Engineer: The target is a DUF6883 domain-containing protein from Methylobacterium radiodurans, possibly just one domain of it. The site spans an N-terminal helix, several strands and neighbouring loops.

Target sequence: MTEALIGHLIGERSAVRTDVVHGRRRLIAEGPLATPDGREPRVRTVWQYTAAGTGRRLVTAVSLTR

Starting antibody Fv: VH: QVQLQQSGAEVKKPGESLKISCKGSGYNFIVRPIGWVRQMPGKGLEWMGIILPIFDEIRYSPSFQGQVTISADKSISTAYMQWSSLKASDTAMYYCARVLLKGLYFGDGRFAGAFDIWGQGTMVTVSS VL: DIQMTQSPSTLSASVGDRVTITCRASQSIRNYLAWYQQKPGKAPKLLIYQASKLYSGVPSRFSGSESGTEFTLTISSLQPDDFATYYCQQDYGDSATFGQGTKLEIK

Predicted complex (target, then binder):
């Protein structure tokens, strides 16, 4: 799952945007997530810089596919 | 087929300006930091600075702060290094390189990381 | 700035030899150290990241280790393709620094 989430975030098939929430920068990525069954559902992930400002931590992951 | 394609060799005179480019392809350019590395003829590698394109966030090595400008154009997946007035001591090979991302957390260096993919280099020669 | 002192500057060895190259950091950098190989006229290639993790596609004869602020690159059985210059790089701080390099030459 961790490798799939990184692949989703940095993959060419994901659209990425940014915002600021509570003084922290976030990355919002929307695109396919690799799954063992090969379905690749479309998901939105939200990543937030840590308090130290040096790392990104997954905050949420939501399916966009119905 | 991830690659970084750099602009061609340059021969310039002292005092001239120069902008060299590094185009990324085969990956999501704007979410990956790009660094620049200088190698003077016969010398080692020198870390110059790094940019994270999506935030337009730039860090320079203290040795290069104020000497060069790093920038990016996200719309064409291209990073740049620019001199306003070249010196003979700027004669060197210049590499761009992509930061390796592993795990969900970067180290304490914010942008710092190993470079997994390198451009072919741009040779800049500055002589009278 | 975190200084990286690399030794030796030049190393002569024969095919089949076990070779070690050392970098020492001027302060703790945890495991935030990478090793690169560079051949004349070519860009560097990543060998090792996070002190000991082998980058994808790199032969298993390459390995890295750490003890305190001392980091070692080892080539277990030297091959003809391994004659090159090797650099360490700390990536712990806001900026990185390279060691000065070790040229590995055929004996």
């Amino acid at each position: 799952m961790t490798e799939a989430l990184i692949g989703h975030l940095i993959g060419e098939r994901s659209a990425v945007r940014t915002d600021v929430v509570h003084g922290r920068r976030r990355l919002i990525a929307e695109g396919p997530l690799a799954t063992p069954d090969g379905r690749e559902p479309r998901v939105r992930t939200v990543w937030q810089y840590t308090a130290a400002g040096t790392g990104r931590r997954l905050v949420t992951a939501v399916s966009l596919t119905r | 087929q991830v690659q970084l394609q750099q602009s061609g060799a340059e021969v310039k005179k002292p005092g001239e300006s120069l902008k060299i480019s590094c185009k990324g392809s085969g990956y999501n350019f704007i979410v990956r930091p790009i660094g620049w590395v200088r190698q003077m003829p016969g010398k080692g590698l020198e870390w110059m600075g790094i940019i994270l394109p999506i935030f337009d966030e730039i860090r320079y090595s203290p040795s290069f702060q104020g000497q060069v400008t790093i920038s990016a154009d996200k719309s064409i997946s291209t990073a740049y290094m620019q001199w306003s007035s070249l010196k003979a001591s700027d004669t060197a090979m210049y590499y761009c390189a992509r930061v390796l991302l592993k795990g969900l957390y970067f180290g304490d260096g914010r942008f710092a990381g190993a470079f997994d993919i390198w451009g072919q280099g741009t040779m800049v020669t500055v002589s009278s | 700035d975190i200084q990286m002192t690399q030794s030796p500057s030049t190393l002569s060895a024969s095919v089949g030899d076990r070779v070690t190259i050392t970098c020492r950091a001027s302060q703790s950098i945890r495991n935030y150290l990478a090793w690169y190989q560079q051949k004349p006229g070519k860009a560097p290639k990543l060998l090792i990241y996070q002190a000991s993790k082998l980058y994808s596609g790199v032969p298993s004869r390459f390995s890295g280790s750490e003890s305190g602020t001392e980091f070692t690159l080892t080539i277990s059985s030297l091959q003809p393709d391994d004659f090159a210059t090797y650099y360490c790089q700390q990536d712990y701080g806001d900026s990185a620094t390279f060691g000065q390099g070790t040229k590995l030459e055929i004996k």

Analyst: H: and L: mark the antibody's heavy and light chains, each numbered sequentially; unprefixed residues are the target's. Every structure and binding outcome here is computed, not measured.

Engineer: The starting design has no reliable pose, so its contacts are unknown. What do H:valine 31 to leucine and H:arginine 32 to glycine in CDR-H1, plus H:aspartate 108 to phenylalanine in CDR-H3, do to the interaction?

Analyst: Nothing notable is predicted. The pose remains uncertain, and the start stays the working design.

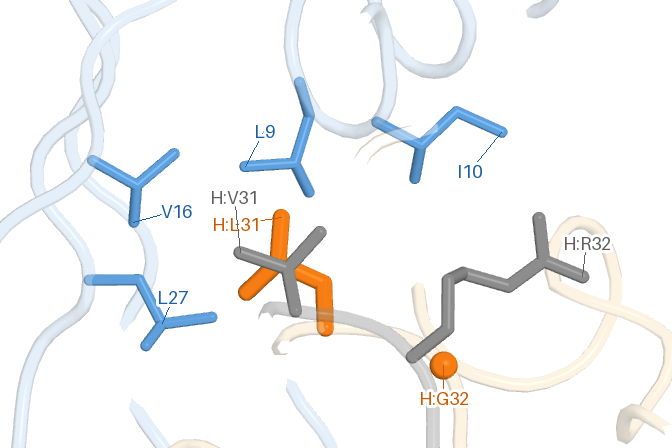
H:valine 31 to leucine and H:arginine 32 to glycine near Leu9, Ile10 and Val16, with old side chains gray, new ones orange and target residues blue. Only one of the repeated predictions is pictured each time, with dashes for its possible hydrogen bonds; the text follows the consensus of the predictions, so the two can differ.

Engineer: I can only afford improvements. Does H:asparagine 28 to phenylalanine, with H:valine 31 to leucine, H:leucine 104 to phenylalanine and H:glycine 109 to asparagine, qualify?

Analyst: It doesn't; predicted binding drops, with no dependable pose to explain why.

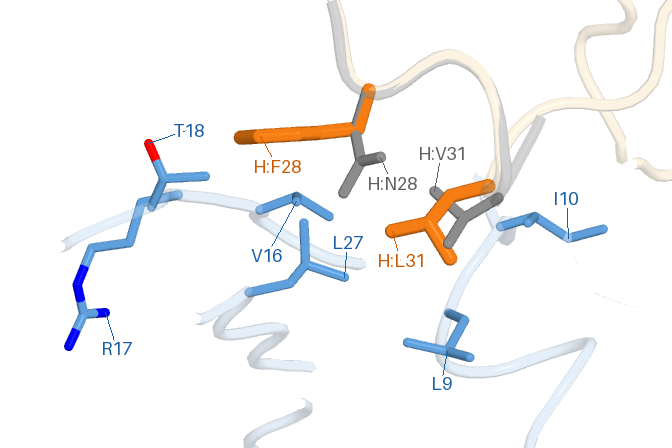
H:asparagine 28 to phenylalanine and H:valine 31 to leucine near Ile10 and Val16, the old binder overlaid on the new pose.

Engineer: Is H:glutamate 57 to lysine, in CDR-H2, bad news?

Analyst: Yes, predicted binding weakens. A positive charge may suit this arginine-rich target poorly, but the pose is too uncertain to tell.

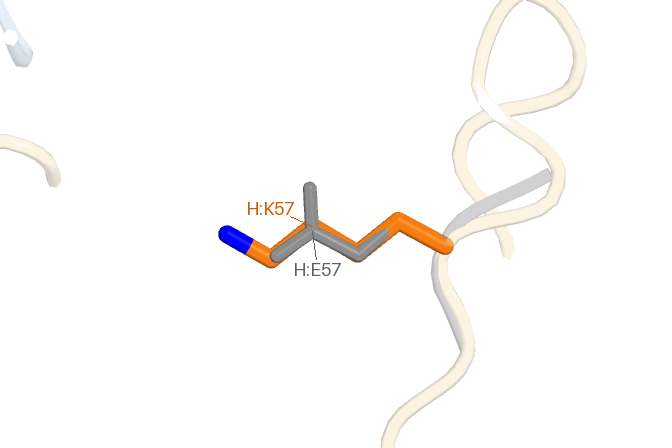
H:glutamate 57 to lysine, the old binder overlaid on the new pose, with no target residue close enough to draw.

Engineer: Claim: H:phenylalanine 106 to serine makes a better binder. Agree?

Analyst: Disagree; it models about equal, and removing the ring doesn't settle the pose.

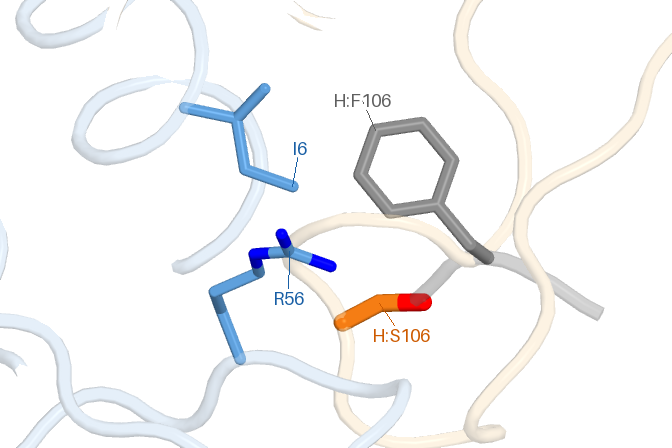
H:phenylalanine 106 to serine near Ile6 and Arg56, the old binder overlaid on the new pose.

Engineer: Sort H:phenylalanine 55 to glutamate, H:tyrosine 105 to phenylalanine and H:aspartate 108 to glycine, together: stronger, weaker or unchanged?

Analyst: Weaker, by prediction, again without trustworthy contacts.

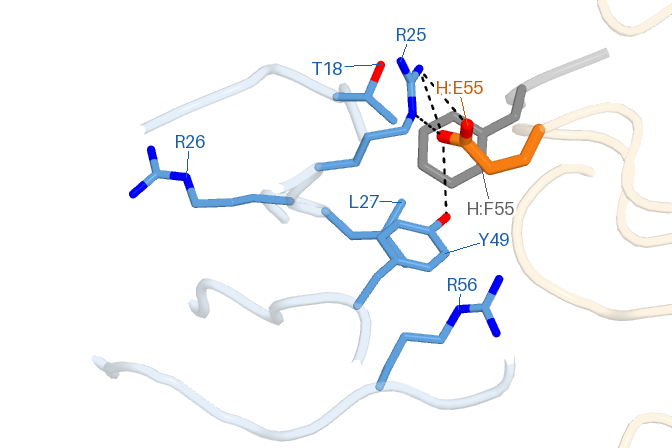
H:phenylalanine 55 to glutamate near Thr18, Arg25 and Tyr49.

Engineer: What happens with H:asparagine 28 to glutamine, H:arginine 32 to lysine, H:tyrosine 105 to arginine and H:arginine 110 to asparagine?

Analyst: The modelled interaction loosens, and the placement stays unresolved.

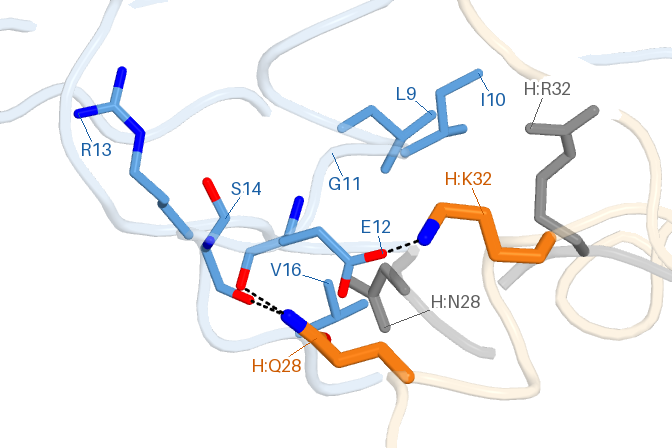
H:asparagine 28 to glutamine and H:arginine 32 to lysine near Ile10, Gly11 and Glu12.

Engineer: Does H:glutamate 57 to tryptophan, with H:leucine 104 to glutamine and H:glycine 107 to asparagine, earn its cost?

Analyst: No; computed binding falls, still without a credible pose. The starting design stands.

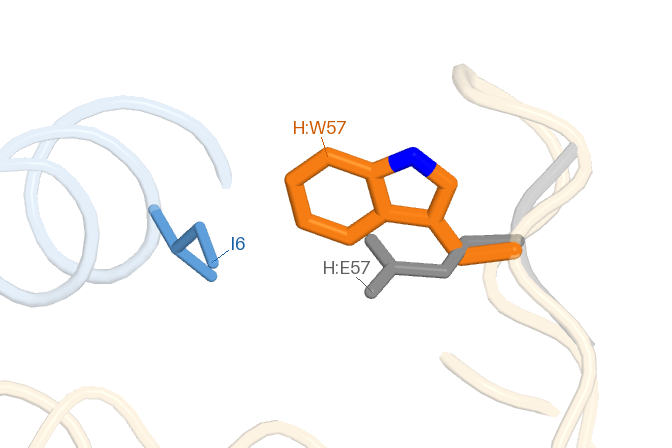
H:glutamate 57 to tryptophan with Ile6, the old binder overlaid on the new pose.

Engineer: Are H:leucine 52 to aspartate, H:phenylalanine 106 to alanine, H:glycine 109 to isoleucine and H:phenylalanine 111 to leucine bad news together?

Analyst: No, predicted binding improves greatly, and this becomes the working design, with a defined pose. H:Asp52 hydrogen-bonds to Tyr49 and forms a salt bridge with Arg56. H:Ile109 rests against Ile6 and Trp47, and H:Leu111 against Tyr49 and the Thr54 to Arg56 stretch. The backbones of H:Ala106, H:Ile109 and H:Leu111 hydrogen-bond to Arg57, Arg56 and Thr54 respectively. CDR-H3 seems to zip along a target strand while the aspartate supplies complementary charge, though this step can't apportion credit.

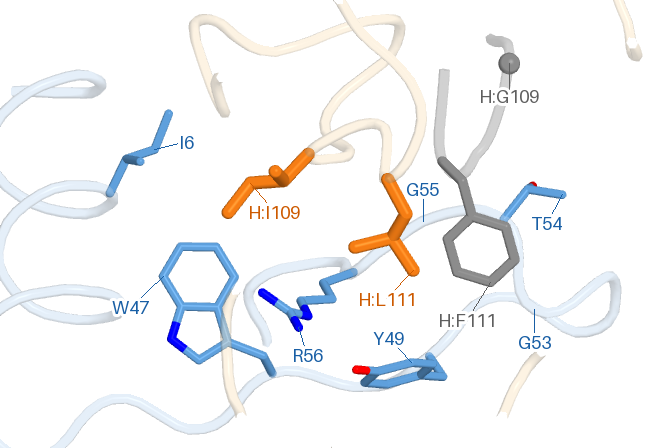
H:phenylalanine 111 to leucine and H:glycine 109 to isoleucine near Ile6, Trp47, Tyr49 and Arg56, the old binder overlaid on the new pose.

Engineer: H:Tyr27's backbone bonds to Glu12, H:Phe55 contacts Thr18, Arg25 and Tyr49, and H:Leu111 sits as described. Claim: H:tyrosine 27 to tryptophan, H:phenylalanine 55 to leucine and H:leucine 111 to tyrosine bind better.

Analyst: Disagree; predicted binding is far worse, and the defined pose disappears. Tyrosine may be too bulky at H:111, but the mutations aren't separated.

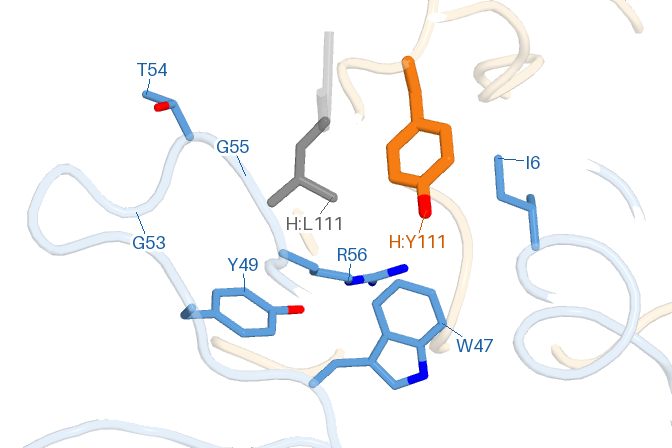
H:leucine 111 to tyrosine near Tyr49, Thr54 and Arg56, the variant overlaid on the earlier pose.

Engineer: Sort H:asparagine 28 to lysine with H:glutamate 57 to aspartate. The asparagine only grazes the Ile10 to Val16 region; the glutamate pairs with Arg25 and touches Gly53.

Analyst: Stronger, as modelled, so both carry forward. H:Lys28 hydrogen-bonds to the backbones of Leu9, Gly11 and Ser14, bonds to Glu12 through its own backbone, and lies against Val16. H:Asp57 keeps the Arg25 salt bridge. Lysine's reach toward carbonyls at the helix end plausibly helps, though it isn't tested alone.

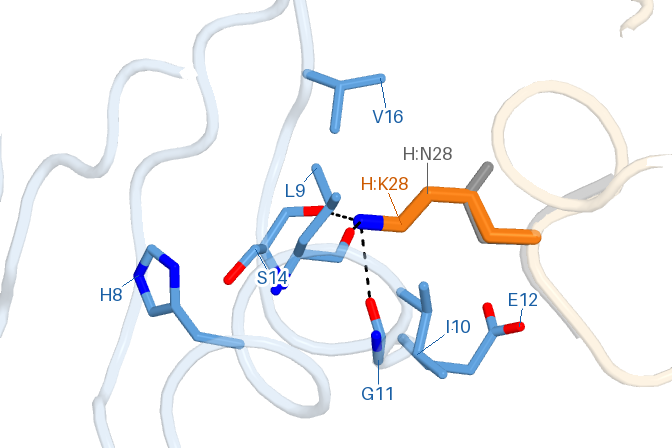
H:asparagine 28 to lysine near Leu9, Gly11, Ser14 and Val16.

Engineer: H:Asp108 lies against Arg57 in a salt bridge. What does H:aspartate 108 to leucine do?

Analyst: It tightens the predicted interaction and joins the working design. H:Leu108 covers Gly55, Arg56 and Arg57, while H:Leu104 gains contact with Trp47 and H:Gly107 a backbone bond with Leu58. Exposed salt bridges often contribute little, so broader packing and a better-seated loop probably outweigh the loss.

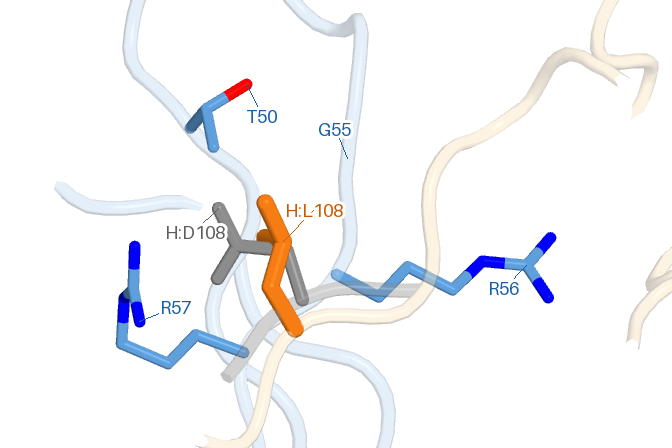
H:aspartate 108 to leucine near Gly55, Arg56 and Arg57.

Engineer: Is H:arginine 32 to phenylalanine with H:leucine 108 to isoleucine worth funding? The arginine leans on Ile10, the leucine on Gly55 through Arg57.

Analyst: No; predicted binding is flat, so neither is kept. H:Phe32 still meets Ile10, and H:Ile108 trades Arg56 for Thr50. H:Val31 loses Leu27 and H:Ile54 loses Thr18. Both mutated positions seem to tolerate these hydrophobic alternatives.

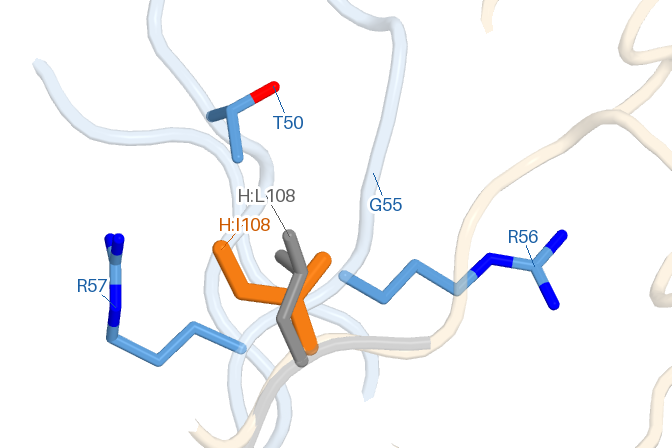
H:leucine 108 to isoleucine near Thr50, Gly55 and Arg57.

Engineer: H:Ile54 contacts Thr18, H:Phe55 contacts Thr18, Arg25 and Tyr49, and H:Arg59 touches Thr54. Are H:isoleucine 54 to glutamine, H:phenylalanine 55 to methionine and H:arginine 59 to lysine bad news?

Analyst: Yes, predicted binding is much weaker. H:Gln54 adds Leu27, Tyr49 and a backbone bond to Arg25, but H:Met55 loses Thr18 and H:Lys59 hardly reaches Thr54. The H:Asp57 salt bridge goes, as does the packing of H:Ile30 on Val16 and H:Val31 on Leu27. Local gains apparently come with disruption elsewhere.

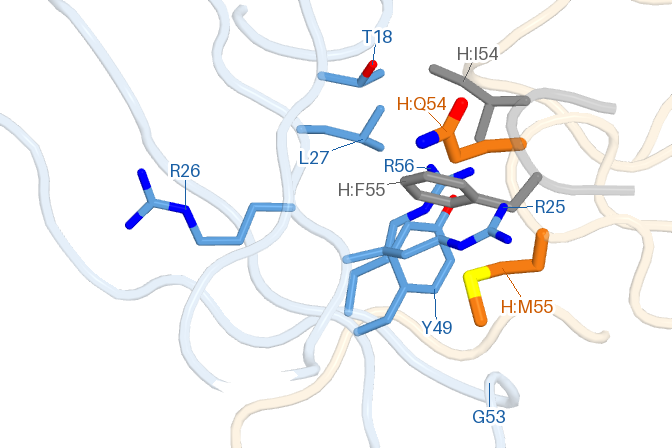
H:isoleucine 54 to glutamine and H:phenylalanine 55 to methionine near Thr18, Arg25, Leu27 and Tyr49.

Engineer: H:Arg32 touches Ile10, H:Tyr105 skims Arg57, and H:Ile109 contacts Ile6, Trp47 and the Arg56 backbone. Claim: H:arginine 32 to valine, H:tyrosine 105 to leucine and H:isoleucine 109 to leucine bind better.

Analyst: Agree, on the prediction, and all three are kept. Each retains its partners. H:Lys28 shifts, trading hydrogen bonds with Leu9, Gly11 and Glu12 for a backbone bond with Ile10 and packing against Gly11 and Glu12. The contacts don't clearly explain the gain.

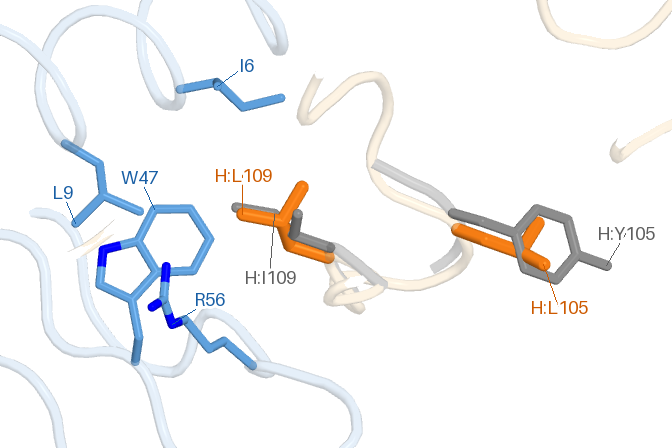
H:isoleucine 109 to leucine and H:tyrosine 105 to leucine, with Ile6, Trp47 and Arg56.

Engineer: Which bin takes H:tyrosine 27 to asparagine with H:leucine 111 to isoleucine? The tyrosine now brushes Ile10 and Glu12; the leucine contacts Tyr49 and Thr54 through Arg56.

Analyst: Far weaker, in the model. H:Asn27 makes a backbone bond to Glu12. H:Ile111 keeps its Thr54 bond but loses Tyr49, which H:Asp52 and H:Ile54 now press against. H:Lys28, H:Val31 and H:Lys102 lose contacts with the helix. Isoleucine's branching may fit poorly, or H:Tyr27 may support CDR-H1.

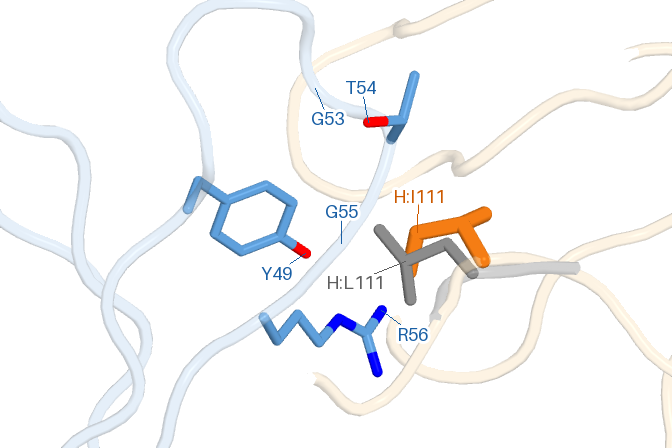
H:leucine 111 to isoleucine near Tyr49, Thr54 and Arg56.

Engineer: What about H:aspartate 52 to leucine, H:lysine 102 to proline, H:leucine 109 to isoleucine and H:leucine 111 to lysine? The aspartate bonds to Tyr49 and Arg56, the lysine pairs with Glu3, and the leucines cover Ile6, Trp47 and Tyr49.

Analyst: The predicted interaction loosens sharply. H:Leu52 merely touches Tyr49, H:Pro102 grazes Ile6, and H:Ile109 and H:Lys111 retain only Gly55 and Thr54 respectively. CDR-H3's backbone bonds along the strand vanish, despite new helix contacts from H:Leu101 and H:Leu105. Isoleucine fitted H:109 earlier, so the other mutations are likelier causes.

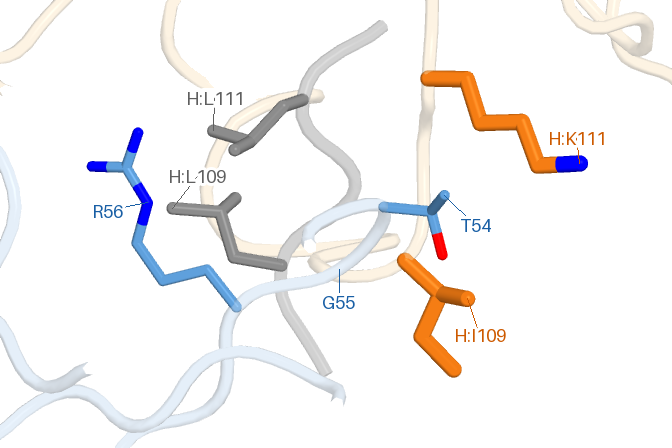
H:leucine 111 to lysine and H:leucine 109 to isoleucine near Thr54, Gly55 and Arg56, the old binder overlaid on the new pose.

Engineer: Does H:aspartate 52 to valine alone merit the budget? Again, the aspartate's partners are Tyr49 and Arg56.

Analyst: No; computed binding falls steeply. Valine touches Tyr49 but offers neither hydrogen bond nor salt bridge. H:Lys102 loses packing with Glu3, and H:Leu104 with Thr2 and Trp47. This isolated mutation suggests the carboxylate anchors the wider interface.

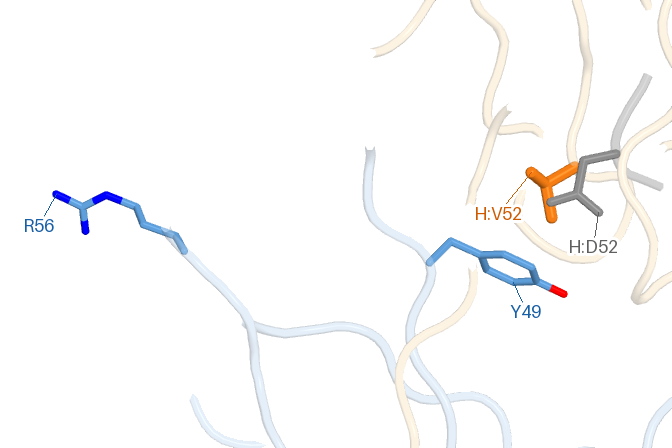
H:aspartate 52 to valine near Tyr49 and Arg56.

Engineer: Is H:phenylalanine 55 to leucine alone bad news? The ring meets Thr18, Arg25 and Tyr49.

Analyst: Neither good nor bad, by prediction, so phenylalanine stays. Leucine loses Thr18 but keeps Arg25 and Tyr49. The ring seems dispensable, which points to H:Trp27 or H:Tyr111 for the earlier loss of pose, although that background differed.

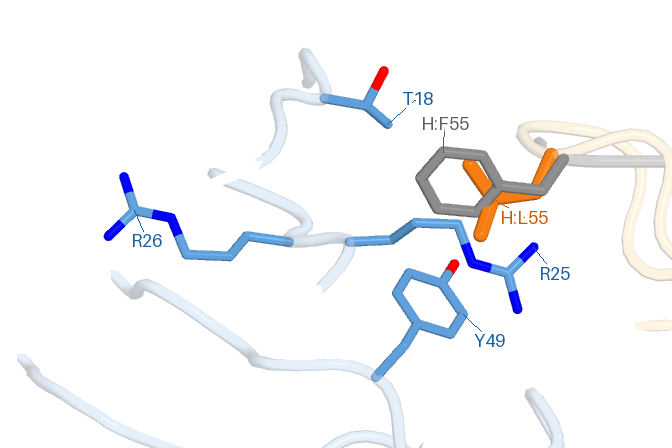
H:phenylalanine 55 to leucine near Thr18, Arg25 and Tyr49.

Engineer: Which design comes out best?

Analyst: The working design from the step that introduces H:Val32, H:Leu105 and H:Leu109. It also carries H:Lys28, H:Asp52, H:Asp57, H:Ala106, H:Leu108 and H:Leu111. Its modelled interface is confident, and its predicted binding far exceeds the start's.

Final sequence: VH: QVQLQQSGAEVKKPGESLKISCKGSGYKFIVVPIGWVRQMPGKGLEWMGIIDPIFDDIRYSPSFQGQVTISADKSISTAYMQWSSLKASDTAMYYCARVLLKGLLAGLLRLAGAFDIWGQGTMVTVSS VL: DIQMTQSPSTLSASVGDRVTITCRASQSIRNYLAWYQQKPGKAPKLLIYQASKLYSGVPSRFSGSESGTEFTLTISSLQPDDFATYYCQQDYGDSATFGQGTKLEIK

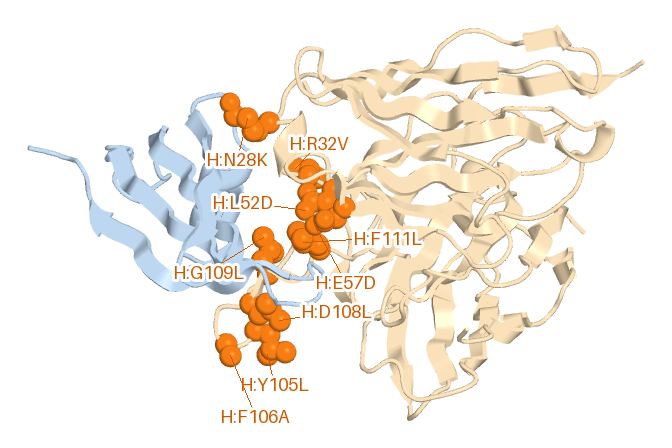
The final complex, target pale blue and binder pale orange, with side chains that differ from the start as orange spheres.

Engineer: So what does this target want?

Analyst: The predictions favor a heavy-chain interface anchored by aspartate at H:52, facing Tyr49 and Arg56. They favor CDR-H3 backbone pairing along Thr54 to Leu58, with aliphatic side chains at H:108, H:109 and H:111; leucine serves at each. Around that core, the best design places H:Lys28 at the helix end, valines at H:31 and H:32 against Ile10, H:Asp57 opposite Arg25, and H:Lys102 opposite Glu3. H:55 accepts phenylalanine or leucine.

They disfavor a hydrophobic residue at H:52 most clearly. Replacing H:Leu111 or H:Tyr27, or making H:54 polar, also looks risky, though those mutations appear only in combinations. Charge pairing is not equally useful everywhere: beside Arg57, leucine is predicted to beat aspartate.